User: A leucine lies among alanines and charged side chains on the helical surface of my target, a RelE/ParE family toxin from a type II toxin-antitoxin system.

The target sequence is: MIVVRLTPLAEAELEAIADYIARDNPRRALSFVQELRDRCLSLADMPLTFPLVPRYEDRGIRHRVHGNYQIFYRVLGDPPARIDVLHVLHSARNYAALLFD

My starting minibinder, 93 residues long, is: SAAMEARFAAKIARLSAPGSTDEQALRRGLFLLIRIVNESNDPALIEERTRQFVTAAQASKVPSKDEYLYILKELAEVSPKLKPALDKVLPSS

The predicted pose of the binder on its target:
């Protein structure tokens, strides 16, 4: 029903996360990136569950935490029809500058 | 998808270069193969992409290649779509 699409940038970010983890643990890199991807895809079942980014609520970008990473996404359509996953970033990153500047 | 297939082909090409030690191409190639398997219901496509990956990995000089091939074998044991393809490409005996 609801289509989840990862942008090319979000796909590249997942690859980079996998590369980073795989330097020490290739099996964990695969399983963790699969967990992140599953968390992205499962947004179709709960499109509005996770909060809008604080202080930028009018921008319509939501975020979901998984481990030390966050999934930033937008819900399109009323009723919801598509989810665009815009970024997957480490929680320590200055993601407000990437998303809102 | 066409973009995913293009990314896979690019990784296979880098890994297939003579004497390649490109672990990143090997790793990303494996991850893209698993995505192709998960998103496809075409057994012939799955077998062909599996063969491309295994052939390139085995021919490469990546020091960790046997570890990635072992991971692929483990994934196949829990994947009804991948197992038949891998059995044809890497028979156990």
């Amino acid at each position: 029903m609801i289509v989840v699409r990862l942008t090319p940038l979000a796909e590249a970010e997942l690859e980079a996360i996998a590369d980073y983890i795989a330097r020490d643990n290739p099996r964990r890199a695969l399983s963790f990136v699969q967990e992140l991807r599953d968390r992205c895809l499962s947004l179709a079942d709960m499109p509005l569950t996770f909060p809008l980014v604080p202080r930028y609520e009018d921008r319509g970008i939501r975020h979901r935490v998984h481990g030390n990473y966050q999934i930033f996404y937008r819900v399109l359509g009323d009723p919801p029809a598509r989810i665009d996953v815009l970024h997957v970033l480490h929680s320590a990153r200055n993601y407000a500058a990437l998303l809102f500047d | 998808s066409a973009a995913m297939e293009a990314r896979f082909a690019a990784k296979i090409a880098r890994l297939s270069a003579p004497g390649s030690t490109d672990e990143q191409a090997l790793r990303r190639g494996l991850f893209l193969l698993i995505r192709i398997v998960n998103e496809s219901n075409d057994p012939a496509l799955i077998e062909e992409r599996t063969r491309q990956f295994v052939t390139a990995a085995q021919a490469s000089k990546v020091p960790s290649k046997d570890e990635y091939l072992y991971i692929l074998k483990e994934l196949a044991e829990v994947s009804p779509k991948l197992k038949p393809a891998l059995d044809k490409v890497l028979p156990s005996s």

How does it meet that surface?

Model: Binder helices 2 and 4 lie against the site, which includes the target's nonpolar Ala18, Ala29 and Leu30 and its acidic Glu11, Glu15 and Asp19. However plausible they seem, all structures and binding effects here are computed, not measured.

User: What does F31Y do to the binder?

Model: It ranks far lower than the start, which stays the running best. Binder Phe31, on helix 2, rests against target Ala18, Ala29 and Leu30, whereas the tyrosine design cannot be placed reliably. The added hydroxyl probably costs too much to bury among side chains that offer no hydrogen bond.

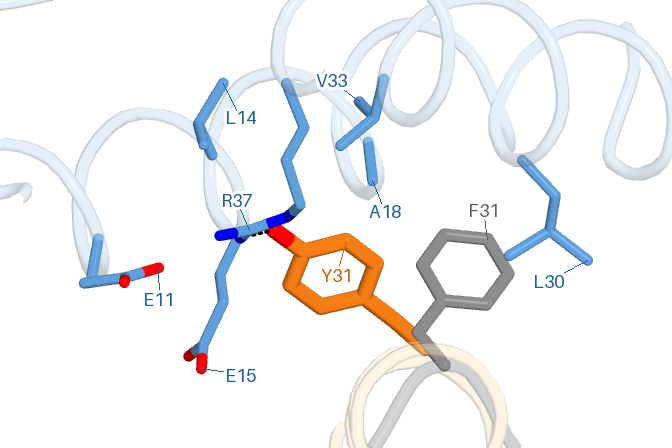
F31Y, with the old side chain gray, the new one orange, and target Glu11, Leu14, Glu15, Ala18, Leu30, Val33 and Arg37 blue. Dashes in these pictures mark polar contacts in a single prediction; the discussion ignores those that don't recur across predictions.

User: What about L30F, next door?

Model: This design is far more likely to bind, by the model, and becomes the running best. The binder's Leu30 has no consistent partner, but Phe30 reaches the target's Leu30, suggesting that the larger ring bridges a nonpolar gap. Nearby contacts shift too: binder Phe31 gains target Ala22, while binder Gln24 loses its hydrogen bond to target Asp19.

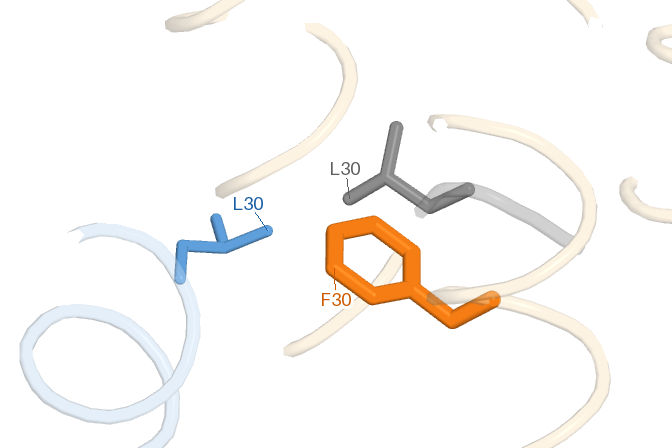
L30F beside target Leu30.

User: How does Y70E fare on helix 4?

Model: It ranks higher, so the running best now carries L30F and Y70E. Both the old tyrosine and the new glutamate only graze target Arg27. A negative charge may suit that positive neighbor, but no salt bridge appears, and the contacts do not explain the gain.

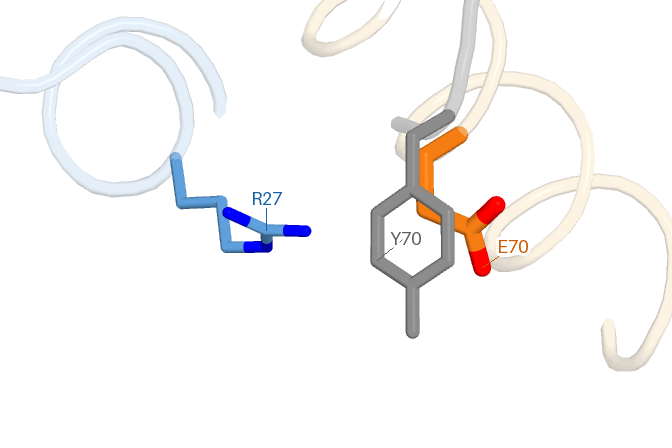
Y70E near target Arg27.

User: And R28Q?

Model: The mutation is predicted to be harmful and is dropped. Binder Arg28, on helix 2, lies against target Asp19 and forms a salt bridge with it. Glutamine, shorter and neutral, hardly reaches that aspartate, so the lost charge pairing is the likely cost.

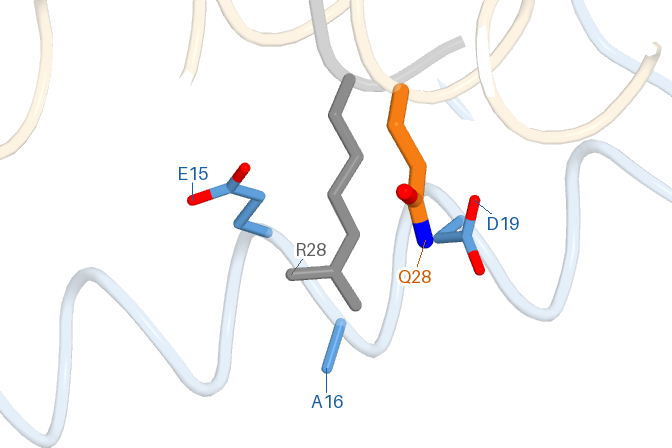
R28Q with target Glu15, Ala16 and Asp19.

User: What happens with R27K?

Model: The design ranks far lower, so arginine stays. Binder Arg27, on helix 2, forms a salt bridge with target Asp19, hydrogen-bonds to its backbone and lies along target Ala22 and Arg23. With lysine, no dependable arrangement emerges. Positive charge alone seems insufficient, perhaps because lysine lacks arginine's reach and its broad, flat hydrogen-bonding tip.

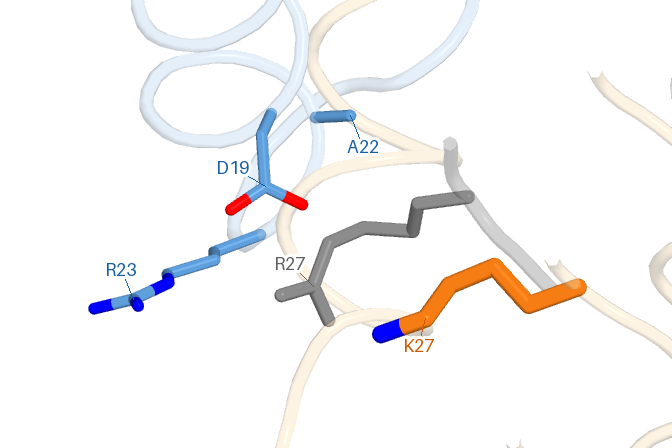
R27K laid onto the earlier design's pose, with target Asp19, Ala22 and Arg23.

User: How does F31V compare?

Model: By the model, it is far less likely to bind, and it is not kept. In the running best, binder Phe31 spans target Ala18, Ala22, Ala29 and Leu30. Valine leaves the binder's placement uncertain. Although nonpolar, it is probably too short to cover a patch made largely of small alanines.

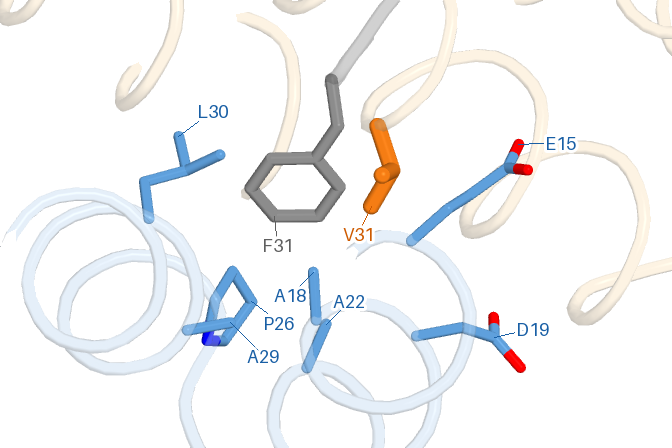
F31V with target residues including Ala18, Ala22, Ala29 and Leu30.

User: What is the effect of E67T?

Model: It is predicted to be harmless but brings no gain, so the running best is unchanged. Binder Glu67, on helix 4, leans on target Pro26, which threonine only brushes. That contact appears to contribute little.

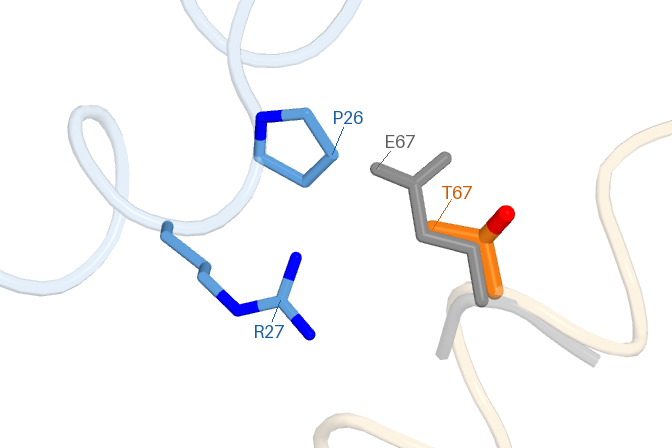
E67T near target Pro26 and Arg27.

User: And R35F, on helix 2?

Model: It ranks far higher and joins L30F and Y70E in the running best. Binder Arg35 forms salt bridges with target Glu11 and Glu15, but sits close to the target's positive Arg37. Phe35 instead settles against target Leu14, Glu15 and Val33. Covering nonpolar surface and removing the repulsion plausibly outweigh the lost bridges. The binder's N-terminal region also engages, with Ser1 hydrogen-bonding to target Glu11 and Arg7 meeting target Ala12.

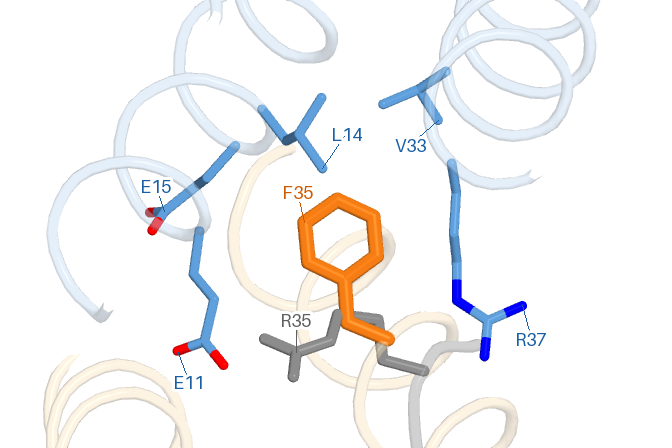
R35F among target Glu11, Leu14, Glu15, Val33 and Arg37.

User: What does F30V do?

Model: It is predicted to be very harmful, so binder Phe30 stays. The ring touches target Leu30, while valine makes no lasting contact, and new polar contacts elsewhere do not compensate. Since leucine also falls short here, the position seems to need reach as well as nonpolar character.

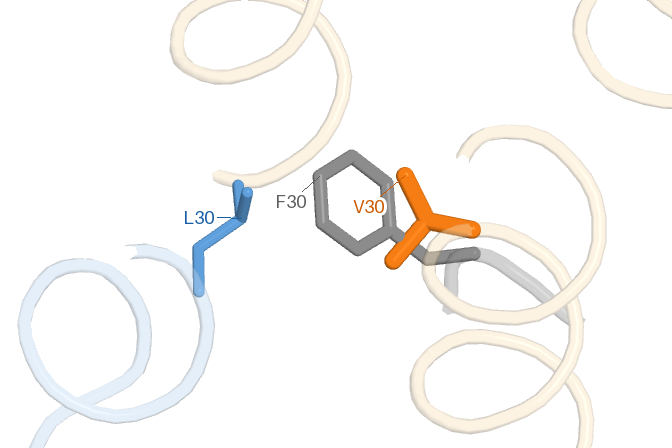
F30V beside target Leu30.

User: How about E39D?

Model: The design ranks about the same and is not carried forward. Binder Glu39, on helix 2, sits near the similarly charged target Glu11. Aspartate keeps that unfavorable neighbor while adding a salt bridge to target Arg37, which brings no evident benefit.

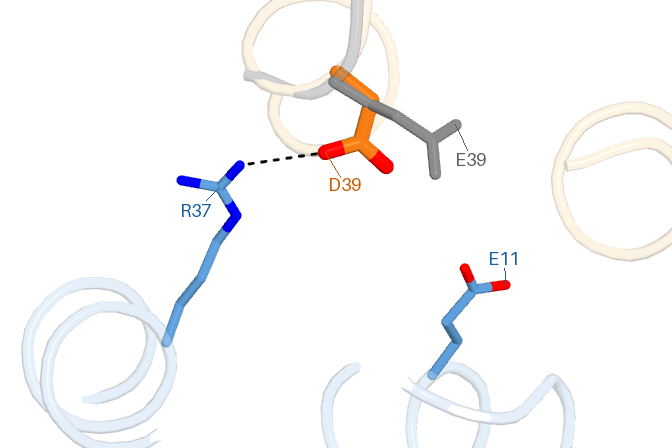
E39D with target Glu11 and Arg37.

User: What comes of L32I?

Model: It is about as likely to bind, by the model, so the running best keeps Leu32. Either side chain on helix 2 rests against target Glu15. Binder Arg28 loses its salt bridge to that glutamate while binder Arg7 gains one to target Glu11, possibly an even trade.

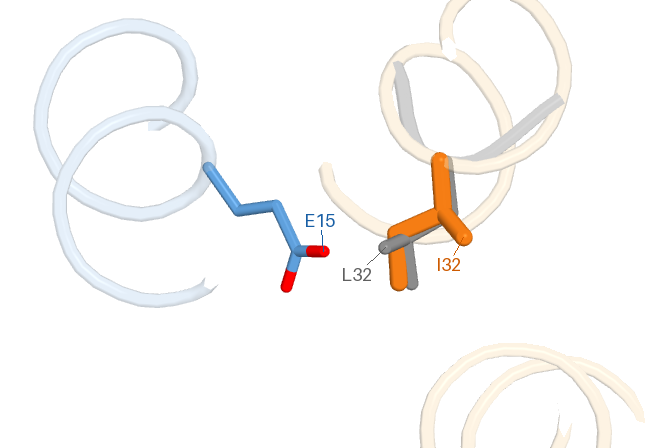
L32I beside target Glu15.

User: And F31R?

Model: This design ranks far lower and is set aside. It gives up the contacts of binder Phe31 with the target's alanines and Leu30, and has no trustworthy bound arrangement. Burying a charge there is probably costly. Taken with tyrosine and valine, this suggests a need for something both large and nonpolar.

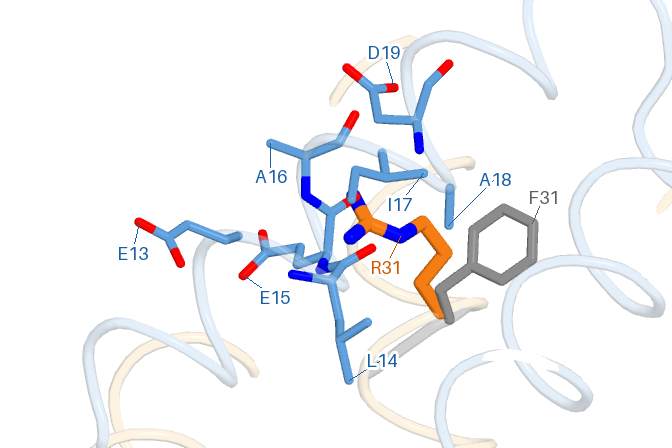
F31R laid onto the earlier design's pose, with target residues Glu13 through Asp19.

User: What about L32K?

Model: The mutation is predicted to be very harmful, and leucine remains. Binder Leu32 lies against target Glu15, yet putting a positive lysine there leaves the complex poorly defined. Leucine and isoleucine may cover the glutamate's carbon stem, a job less suited to a charged side chain. An acidic neighbor does not always call for a basic partner.

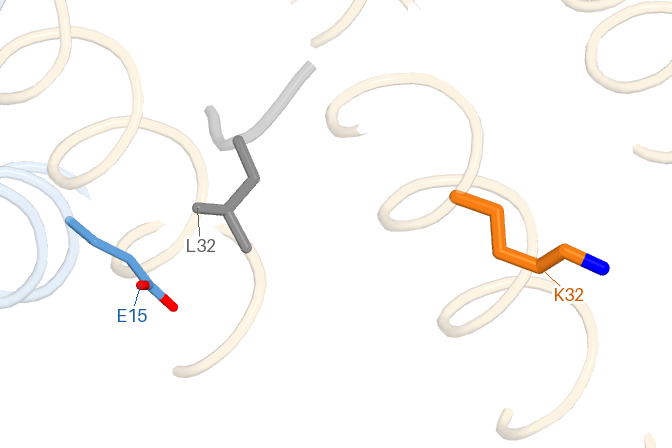
L32K laid onto the earlier design's pose, beside target Glu15.

User: How does Y68L do?

Model: It ranks about level with the running best, which keeps Tyr68. Leucine on helix 4 meets target Pro26 as tyrosine does, so the ring seems dispensable. Binder Phe30 also slips off target Leu30 without apparent penalty, so that contact alone may not explain the value of Phe30.

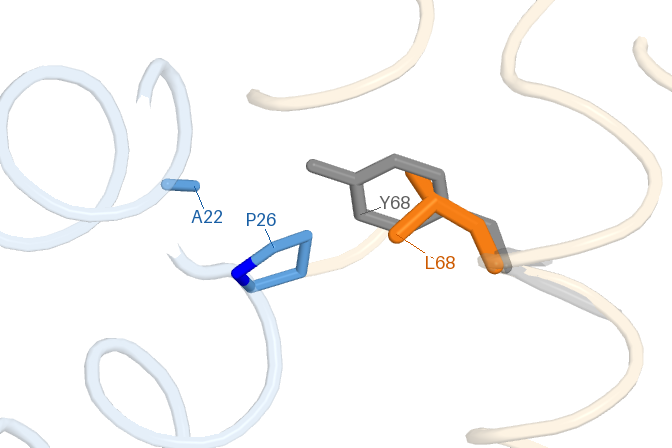
Y68L with target Ala22 and Pro26.

User: What does R27E change?

Model: The design is far less likely to bind, by the model, and is dropped. Binder Arg27 pairs with target Asp19 despite the nearby positive charge of target Arg23. With glutamate, the binder finds no convincing position. Repulsion from Asp19 may contribute, though the lysine result suggests that losing arginine's shape matters too.

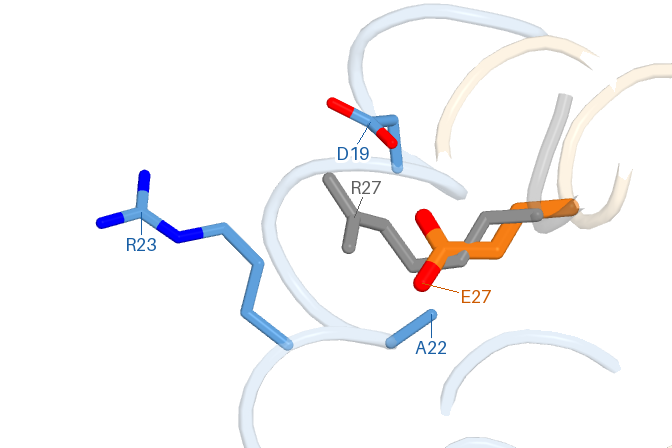
R27E with target Asp19, Ala22 and Arg23.

User: And R7V, on helix 1?

Model: It ranks lower, so binder Arg7 stays. The arginine touches target Ala12 and forms a salt bridge with target Glu15, while valine holds neither contact. Binder Ser1 also loses its hydrogen bond to target Glu11, and binder Arg28 its bridge to target Asp19. A long, positive side chain seems to support this wider polar network.

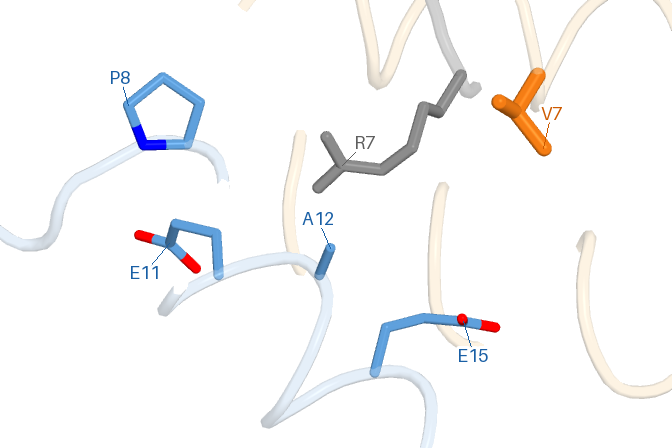
R7V near target Pro8, Glu11, Ala12 and Glu15.

User: What happens with L75I?

Model: It is predicted to be harmless, with no advantage, and is not kept. Binder Leu75, on helix 4, only skims target Leu30 and Gln34. Isoleucine sits more firmly against that leucine, but binder Phe30 loses touch with it and binder Ile71 leaves target Pro26, so the changes may cancel.

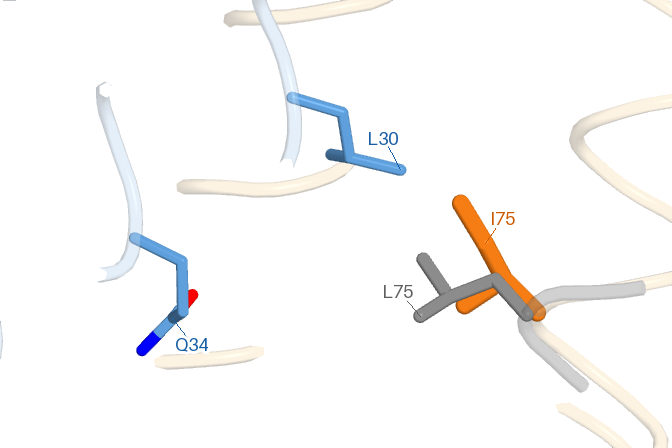
L75I with target Leu30 and Gln34.

User: Which design is best overall?

Model: The one combining L30F, R35F and Y70E, which ranks far higher than the start and has a confidently predicted interface.

Its sequence is: SAAMEARFAAKIARLSAPGSTDEQALRRGFFLLIFIVNESNDPALIEERTRQFVTAAQASKVPSKDEYLEILKELAEVSPKLKPALDKVLPSS

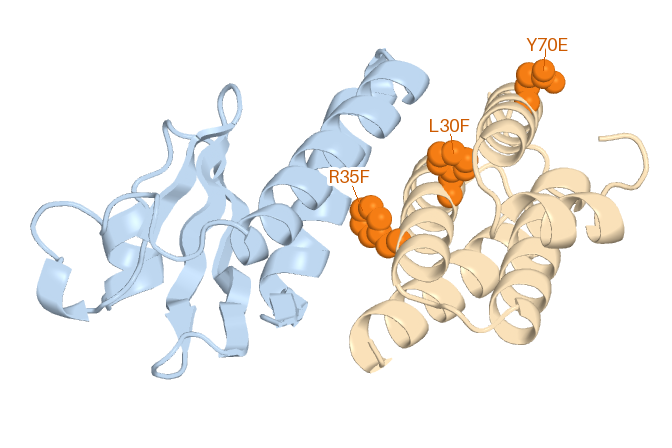
The whole final complex, with the target pale blue, the binder pale orange and the side chains changed by L30F, R35F and Y70E as orange spheres.

User: So what does this target want from a binder?

Model: The predictions favor large nonpolar rings on binder helix 2: Phe31 over target Ala18, Ala22, Ala29 and Leu30, Phe30 toward target Leu30, and Phe35 against target Leu14, Glu15 and Val33. Beside these, they favor arginines facing the acidic stretch, with binder Arg27 on target Asp19, binder Arg28 on target Glu15 and Asp19, and binder Arg7 on target Glu15. Binder position 32 suits leucine or isoleucine. Helix 4 is more tolerant, accepting the mutations tried at 67, 68 and 75, with glutamate preferred over tyrosine at 70.

In the binder, the predictions argue against smaller side chains at 30 or 31, a hydroxyl or positive charge at 31, lysine at 32, and neutral replacements for Arg7 or Arg28. At binder position 27, they favor arginine itself, even over lysine.